Substitutions in a minibinder against a Sulfitobacter thermonuclease family protein

The target was a thermonuclease family protein from Sulfitobacter sediminilitoris, possibly a single domain of it.

Target sequence: MQGPGGIQVKRVTVVDGDTIRARGQSASIRLVGFNTPETYNPVCEAGLALGKQATARLKELLRNASSIDLEIVPCACRPGTQGTEDCNYGRQCGKLSVDGRDVGRTLISEGLAAPFRCGTTACPPTPRPWCK

Starting binder, 89 residues: GLPYIEINDPRVIVKMDDGHIIMTITGLSKKEIQELKKLFEEEVEEIKVKLKDGRIYALALLKIPVTPKGNLRMVWKILEPLTEEEANQ

Structure prediction before any mutation:
Amino acid sequence: MQGPGGIQVKRVTVVDGDTIRARGQSASIRLVGFNTPETYNPVCEAGLALGKQATARLKELLRNASSIDLEIVPCACRPGTQGTEDCNYGRQCGKLSVDGRDVGRTLISEGLAAPFRCGTTACPPTPRPWCK
Amino acid sequence: GLPYIEINDPRVIVKMDDGHIIMTITGLSKKEIQELKKLFEEEVEEIKVKLKDGRIYALALLKIPVTPKGNLRMVWKILEPLTEEEANQ
Repeated sequence: MQGPGGIQVKRVTVVDGDTIRARGQSASIRLVGFNTPETYNPVCEAGLALGKQATARLKELLRNASSIDLEIVPCACRPGTQGTEDCNYGRQCGKLSVDGRDVGRTLISEGLAAPFRCGTTACPPTPRPWCK
Repeated sequence: GLPYIEINDPRVIVKMDDGHIIMTITGLSKKEIQELKKLFEEEVEEIKVKLKDGRIYALALLKIPVTPKGNLRMVWKILEPLTEEEANQ
């Protein structure tokens, strides 16, 4: 039985709180719908610790998962730039669910991420509420 | 630990861009490109690198884009800066 709108994956490596690698995908995946604090060269000091916590929490969610579903989606980039460095440094974009729940919703509810809604071809400024 | 690579070869071009390292290796045969691409995509997802200026970083691979003949281009996310002591652990 297939998962709700995605593919099941058996191995996921966490890059940071909003970026993963998944077996069978040629590029890392930027998880859409949320933003986690940067773990290198942060805009503010409070973001660094929170970003490390978000990364650790995503690893924990995946470690404890019974099912992991990944839905690859178009990135919010200029037409013709998907898969190029001009679009998310070449990452694909996706939605990751653990046991039927979007990980972005979990991280947001736990205070480890901010909602981040993009249009079809562009994103608003990246939200960093931990800096104010 | 992670593989530790010192960048000393003039054929390796490094560009830093907003928390990322874009690395281009030039002068490679088609076979060498295929072998390195397979290695980095399938076996070596994280590395430590020392740049020519002495800076050291832990990196995670994001993408190996399609590039002109003879080049291997890799986009890396910077995970953290390292001291020499940390890099050798």

The site on the target ran from strands carrying T13, V15, D16 and R21 to loops carrying A27, S28, Y40, E85 and Y89 through R91. The binder met it mainly with its fourth and fifth strands, helped by the first two and by the region around the end of helix 1. All structures here were computed, and every change in binding is a prediction rather than a measurement.

1. The substitution D18F had a strongly negative predicted effect. Binder D18, in a loop, had only grazed target Y89, and the variant could not be placed reliably on the target. So small a contact did not explain the loss, though a large hydrophobic ring may have suited the loop poorly.

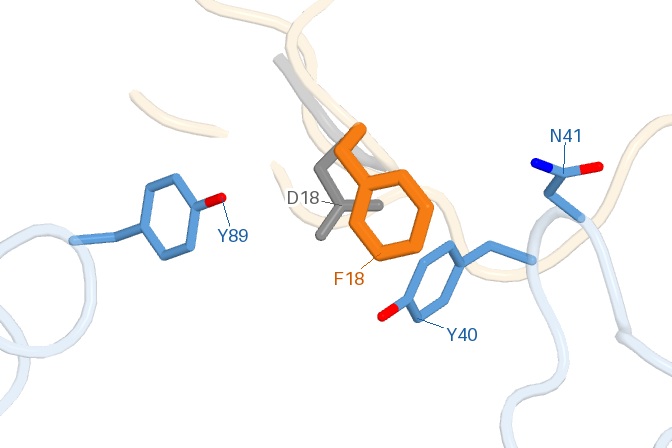
D18F near target Y40, N41 and Y89, with the old side chain in gray, the new one in orange and target residues in blue. Throughout, dashed lines are the polar contacts of just the one model drawn; a bond that most other predictions lack is treated as absent in the text.

2. With E41A and K63L, the variant ranked worse than the starting design. E41, in helix 1, had made a backbone hydrogen bond with target R21, while K63, in strand 4, had lain against target A27 and G90. Both side chains became shorter and uncharged. No dependable complex emerged, and their effects could not be separated.

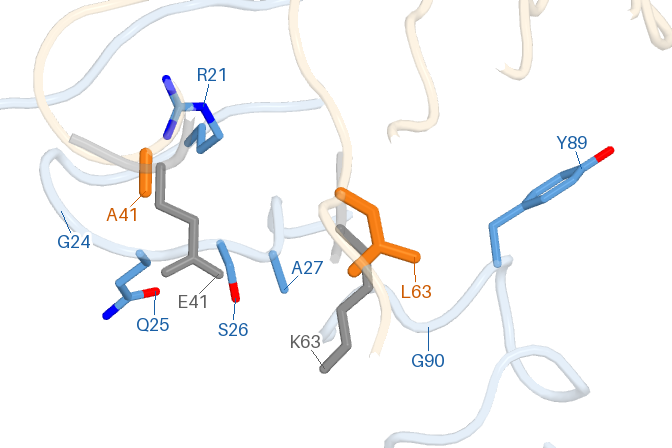
E41A and K63L with target R21, G24 to A27, Y89 and G90.

3. Combining D17F and R73Q made the ranking much worse. D17, in strand 1, had packed against and hydrogen-bonded to target Y89, and R73, in strand 5, had formed a salt bridge with target E85. Phenylalanine lacks the carboxylate and glutamine the positive charge, so either could have contributed. The binding mode was left uncertain.

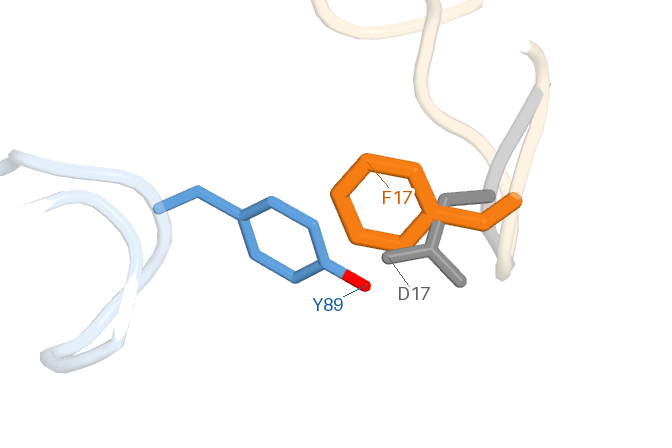
D17F beside target Y89, with the variant laid onto the earlier design's pose.

4. For E41Y with E45L, the predicted effect was negative. Besides the bond from E41 to target R21, the starting design had loop residue E45 hydrogen-bonded to target T13 and resting on R21. The variant had no trustworthy pose. Leucine may have been a poor partner for that polar patch, but it was not tested alone.

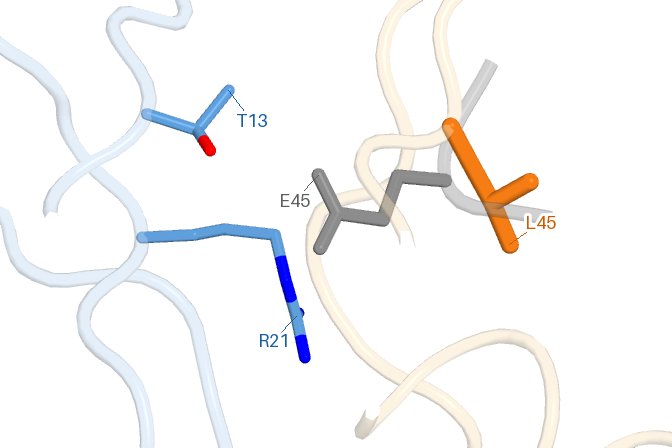
E45L near target T13 and R21.

5. The variant carrying E41I ranked better. Isoleucine kept the backbone hydrogen bond with target R21 and added packing against target G24, Q25 and S26. Binder V44 gained a backbone bond with R21, and binder I64 paired backbone to backbone with S26. Binder E45 shifted its packing from R21 to target T13, and binder L61 lost its bond with R21. The branched, nonpolar side chain probably seated the helix more snugly against this loop. This became the best design so far.

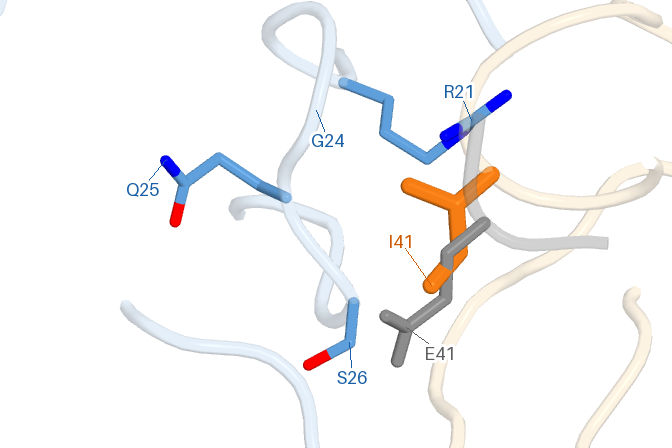
E41I with target R21, G24, Q25 and S26.

6. Introducing L79K gave a large negative predicted effect. L79, in strand 5, had only lightly touched target V15, T39 and Y40, and the variant found no convincing placement. A charge may have been unwelcome beside the nonpolar V15, although such faint contacts offered little evidence.

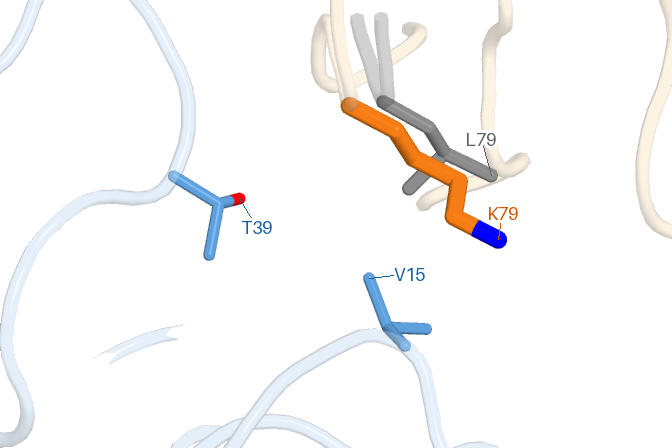
L79K near target V15 and T39.

7. D17M ranked far worse than the best design so far. Methionine could not reproduce the aspartate's side-chain hydrogen bond to target Y89, and the complex was no longer modelled with confidence. Made alone, this substitution showed that position 17 mattered, plausibly through that short polar contact.

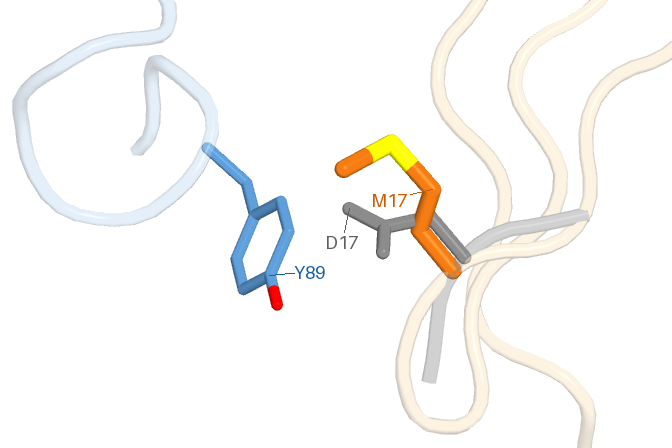
D17M beside target Y89.

8. With L79M, the predicted effect was strongly negative. Leucine's light contacts with target V15, T39 and Y40 gave way to an unresolved pose. Since methionine is also hydrophobic, charge could not explain both results at this position. Leucine's branched shape may have mattered, perhaps within the binder itself.

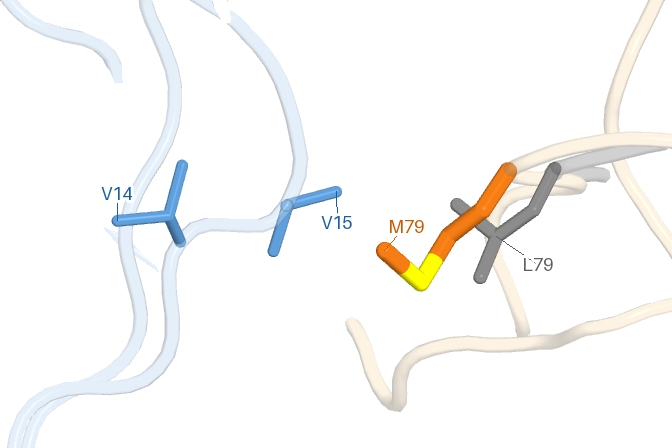
L79M near target V14 and V15.

9. Together, I22V, E42M and A60K ranked much worse. I22, in strand 2, had skimmed target E85, and E42, in helix 1, had skimmed target G24. A60, in strand 4, had packed on target V15, where a long, charged lysine might not fit. Without a reliable structure or separate variants, that remained a guess.

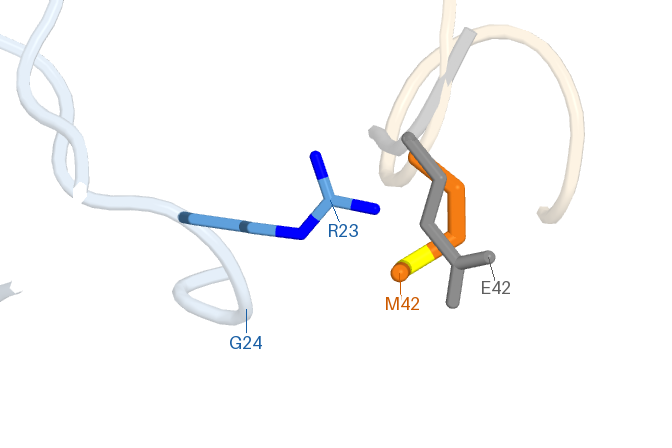
E42M near target R23 and G24.

10. The pair E45Y and N71D had a large negative predicted effect. E45 had packed on target T13, whereas N71, in strand 5, had no lasting target contact. No credible pose was found. Tyrosine removed an acid near the target's arginines and added bulk, but the new charge at position 71 could also have mattered.

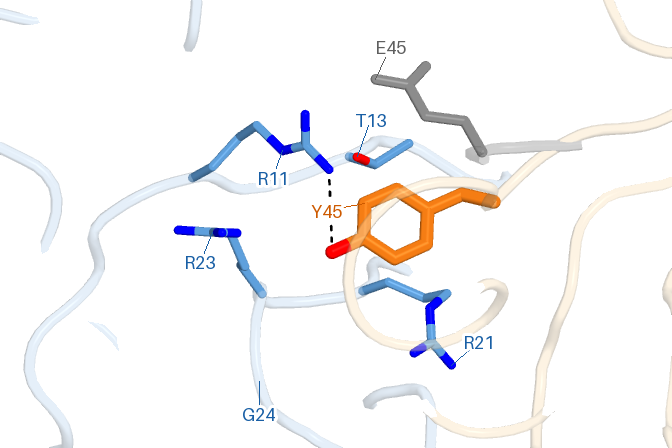
E45Y with target R11, T13, R21, R23 and G24.

11. A variant combining D17E, D18Y and E42Y ranked far worse. D17 had been bonded to target Y89, while D18 and E42 had merely brushed target Y89 and G24, respectively. Glutamate preserved the charge at position 17 but lengthened its reach. The pose was uncertain, and the added tyrosines made the cause impossible to assign.

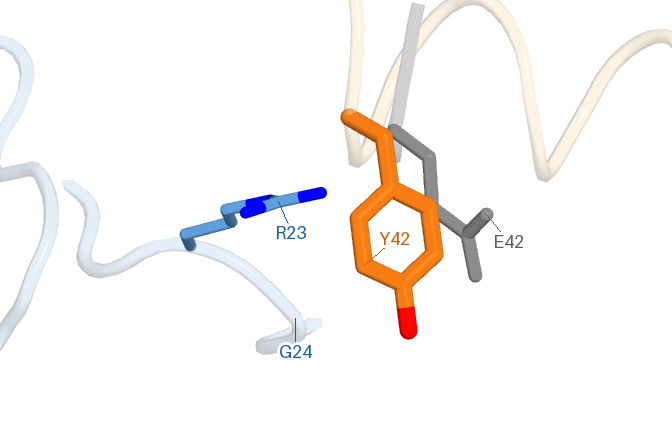
E42Y near target R23 and G24.

12. For A58L with P81E, the predicted effect was strongly positive. Position 58, in strand 4, made no steady target contact before or after, and position 81, in strand 5, packed on target Y40 as either residue. Binder L79 gained packing on target V15, while binder K77 came close to the like-charged target R91. These shifts hardly explained so large a gain. Better internal packing or a freer backbone without proline might have helped. Both substitutions were carried forward.

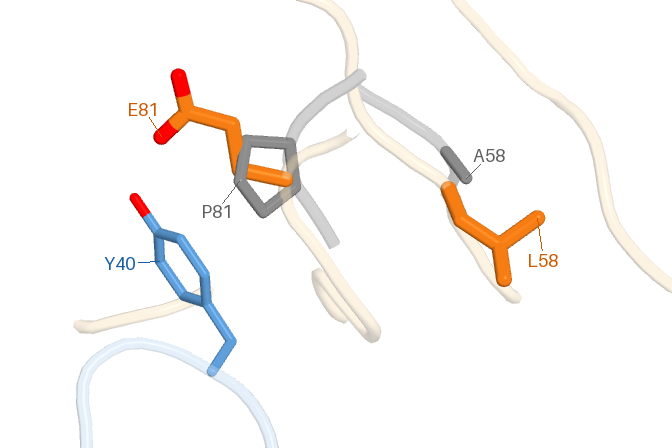
A58L and P81E with target Y40.

13. G19A, Y57W and E81Q together ranked far worse. Y57, in strand 4, and E81 had both packed on target Y40, which loop residue G19 had just reached. The variant could not be positioned with confidence. Extra bulk around that tyrosine was one possible cause, and the lost charge another.

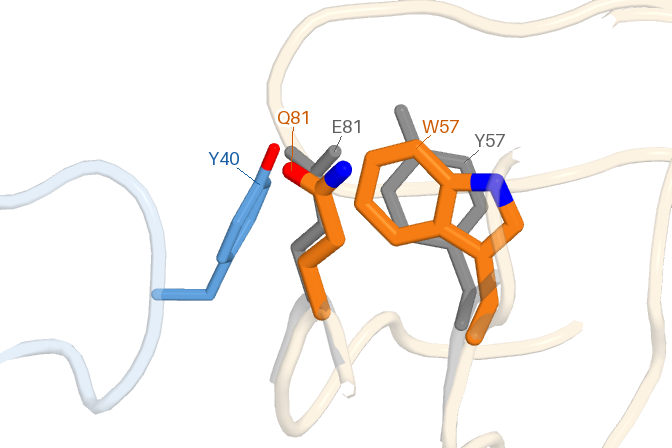
Y57W and E81Q around target Y40.

14. With E32R, E45D and P65G, the variant ranked better. Position 32, in helix 1, stayed away from the target, and position 65, in strand 4, gave up a marginal contact with target E85. D45 kept the packing on target T13, hydrogen-bonded to it, and formed salt bridges with target R21 and R23. Binder I64 gained packing on target S26, though binder I41 lost its bond with R21 and binder K77 its packing on target V15. The shorter acid appeared well placed between the arginines, but its share of the gain was not isolated. All three substitutions entered the best design so far.

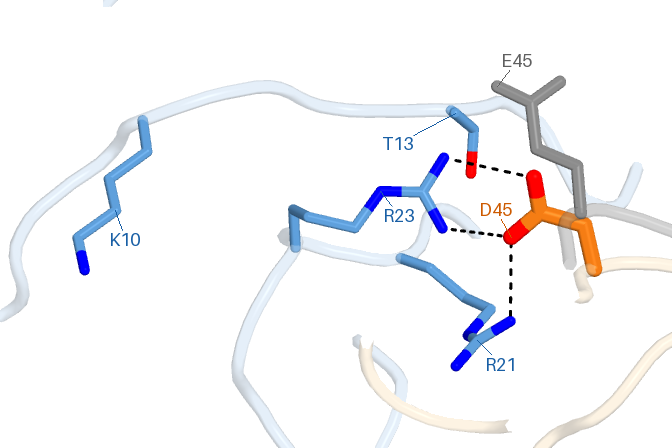
E45D with target K10, T13, R21 and R23.

15. The predicted effect of F40T, E42D and K63L was strongly negative. In helix 1, binder F40 had made a backbone hydrogen bond with target R21, whereas T40 only grazed target G24 and Q25. D42 traded a backbone bond with target R23 for a salt bridge with target R11 and packing along R21 to R23. L63 kept contact with target G90 but lost lysine's packing on target A27 and its bond to the backbone of target G83. Binder I41 moved off G24 and Q25 onto R21, and binder D45 lost its bond to target T13. The helix seemed to have shifted, at a cost the new contacts did not offset.

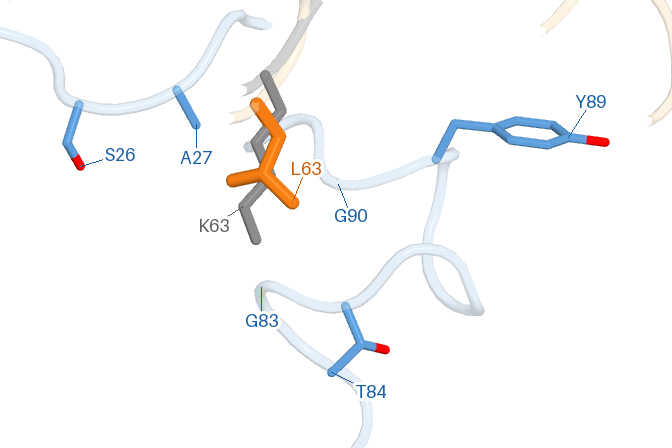
K63L with target S26, A27, G83, T84, Y89 and G90.

16. The variant with L62D ranked worse. In strand 4, aspartate kept the backbone pairing with target S28 and the packing on target R91, but formed no salt bridge with that arginine. Binder D17 lost a hydrogen bond to target Y89, and binder L79 lost its backbone bond with target T39. Partly burying a charge here may have disturbed the surrounding interface.

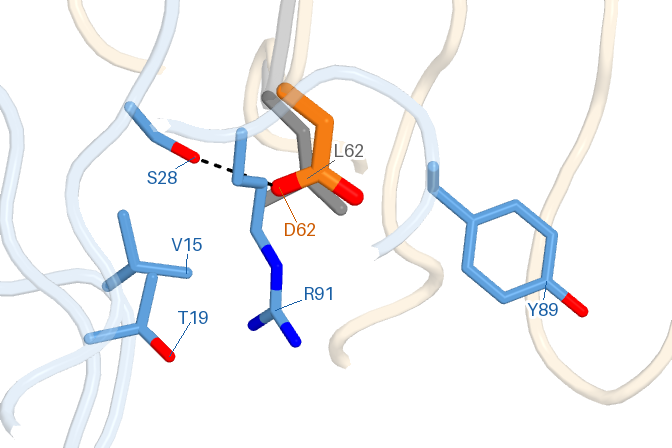
L62D with target V15, T19, S28, Y89 and R91.

17. Combining I22R, D45Y and K63T gave a large negative predicted effect. I22 had only brushed target E85, but D45 had bridged target R21 and R23, and K63 had reached target A27, G83 and G90. Tyrosine could not form those salt bridges, and threonine lacked lysine's length. With no reliable pose, neither explanation could be confirmed.

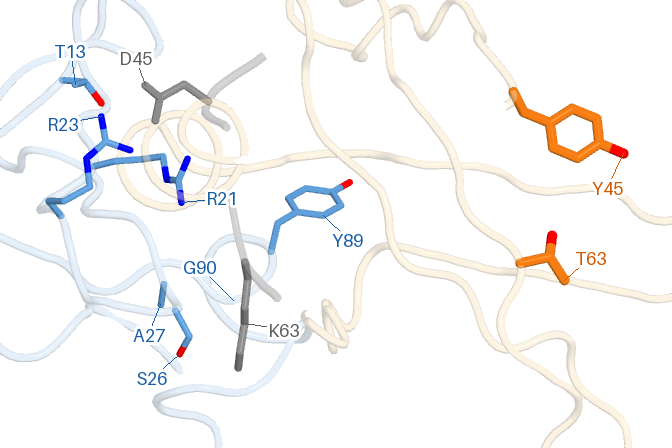
D45Y and K63T, laid onto the earlier design's pose, with target T13, R21, R23, S26, A27, Y89 and G90.

18. D17F with E80K ranked worse. F17 still packed on target Y89 but made no hydrogen bonds to it, and binder D18 supplied one instead. In strand 5, position 80 kept a faint contact with target Y40 and lost another with target K52, whose charge lysine would repel. Binder D45 lost its bond to target T13, and binder Y57 its packing on Y40. Ring packing seemed an incomplete replacement for aspartate, although E80K may have shared the cost.

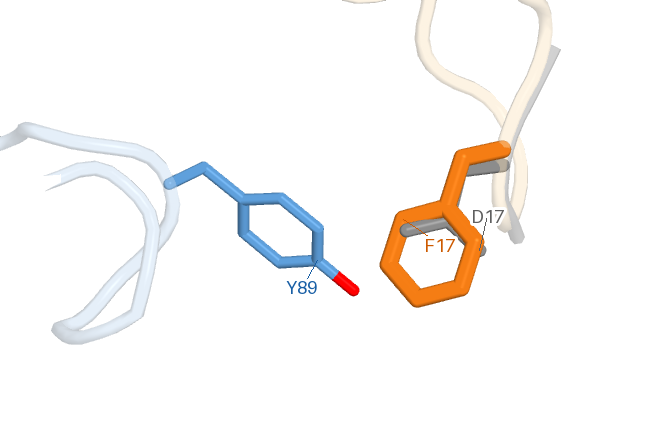
D17F beside target Y89.

19. For I22H with R73Y, the predicted effect was negative. H22 turned a marginal contact with target E85 into packing and a hydrogen bond, while Y73 replaced the salt bridge to E85 with packing alone. Binder D17 lost all contact with target Y89. The new bond apparently did not make up for these losses.

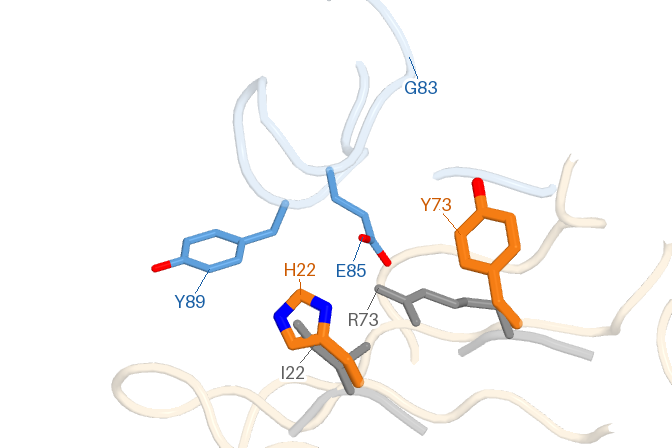
I22H and R73Y with target G83, E85 and Y89.

The best design overall was variant 14, carrying E32R, E41I, E45D, A58L, P65G and P81E. It ranked far better than the start, and its interface was predicted with confidence.

Final sequence: GLPYIEINDPRVIVKMDDGHIIMTITGLSKKRIQELKKLFIEEVDEIKVKLKDGRIYLLALLKIGVTPKGNLRMVWKILEELTEEEANQ

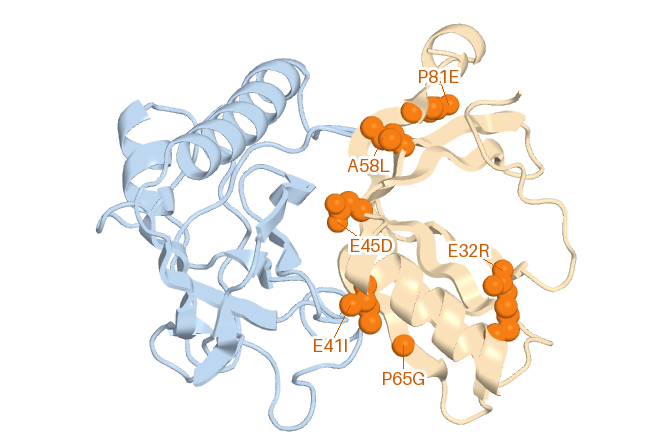
The final complex, with the target in pale blue, the binder in pale orange and side chains that differ from the start as orange spheres.

Against this target, the predictions favored a strand 4 whose backbone paired with target S26 and S28 through binder I64 and L62, with leucine preferred over aspartate at 62. Single substitutions also supported isoleucine at binder position 41 against target G24 to S26, aspartate at 17 for target Y89, and leucine at 79 near target V15 and T39.

With less direct evidence, they favored a short acid at binder position 45 for target T13, R21 and R23, a long lysine at 63 reaching target G83, and arginine at 73 for target E85. Binder A60 rested on target V15, K77 paired with target D16, and Y57 and I78 packed on target Y40. L58 and E81 were favored as a pair. The predictions argued against phenylalanine at binder position 18, lysine or methionine at 79, and combinations that traded the charged contacts at 17, 45, 63 or 73 for uncharged ones.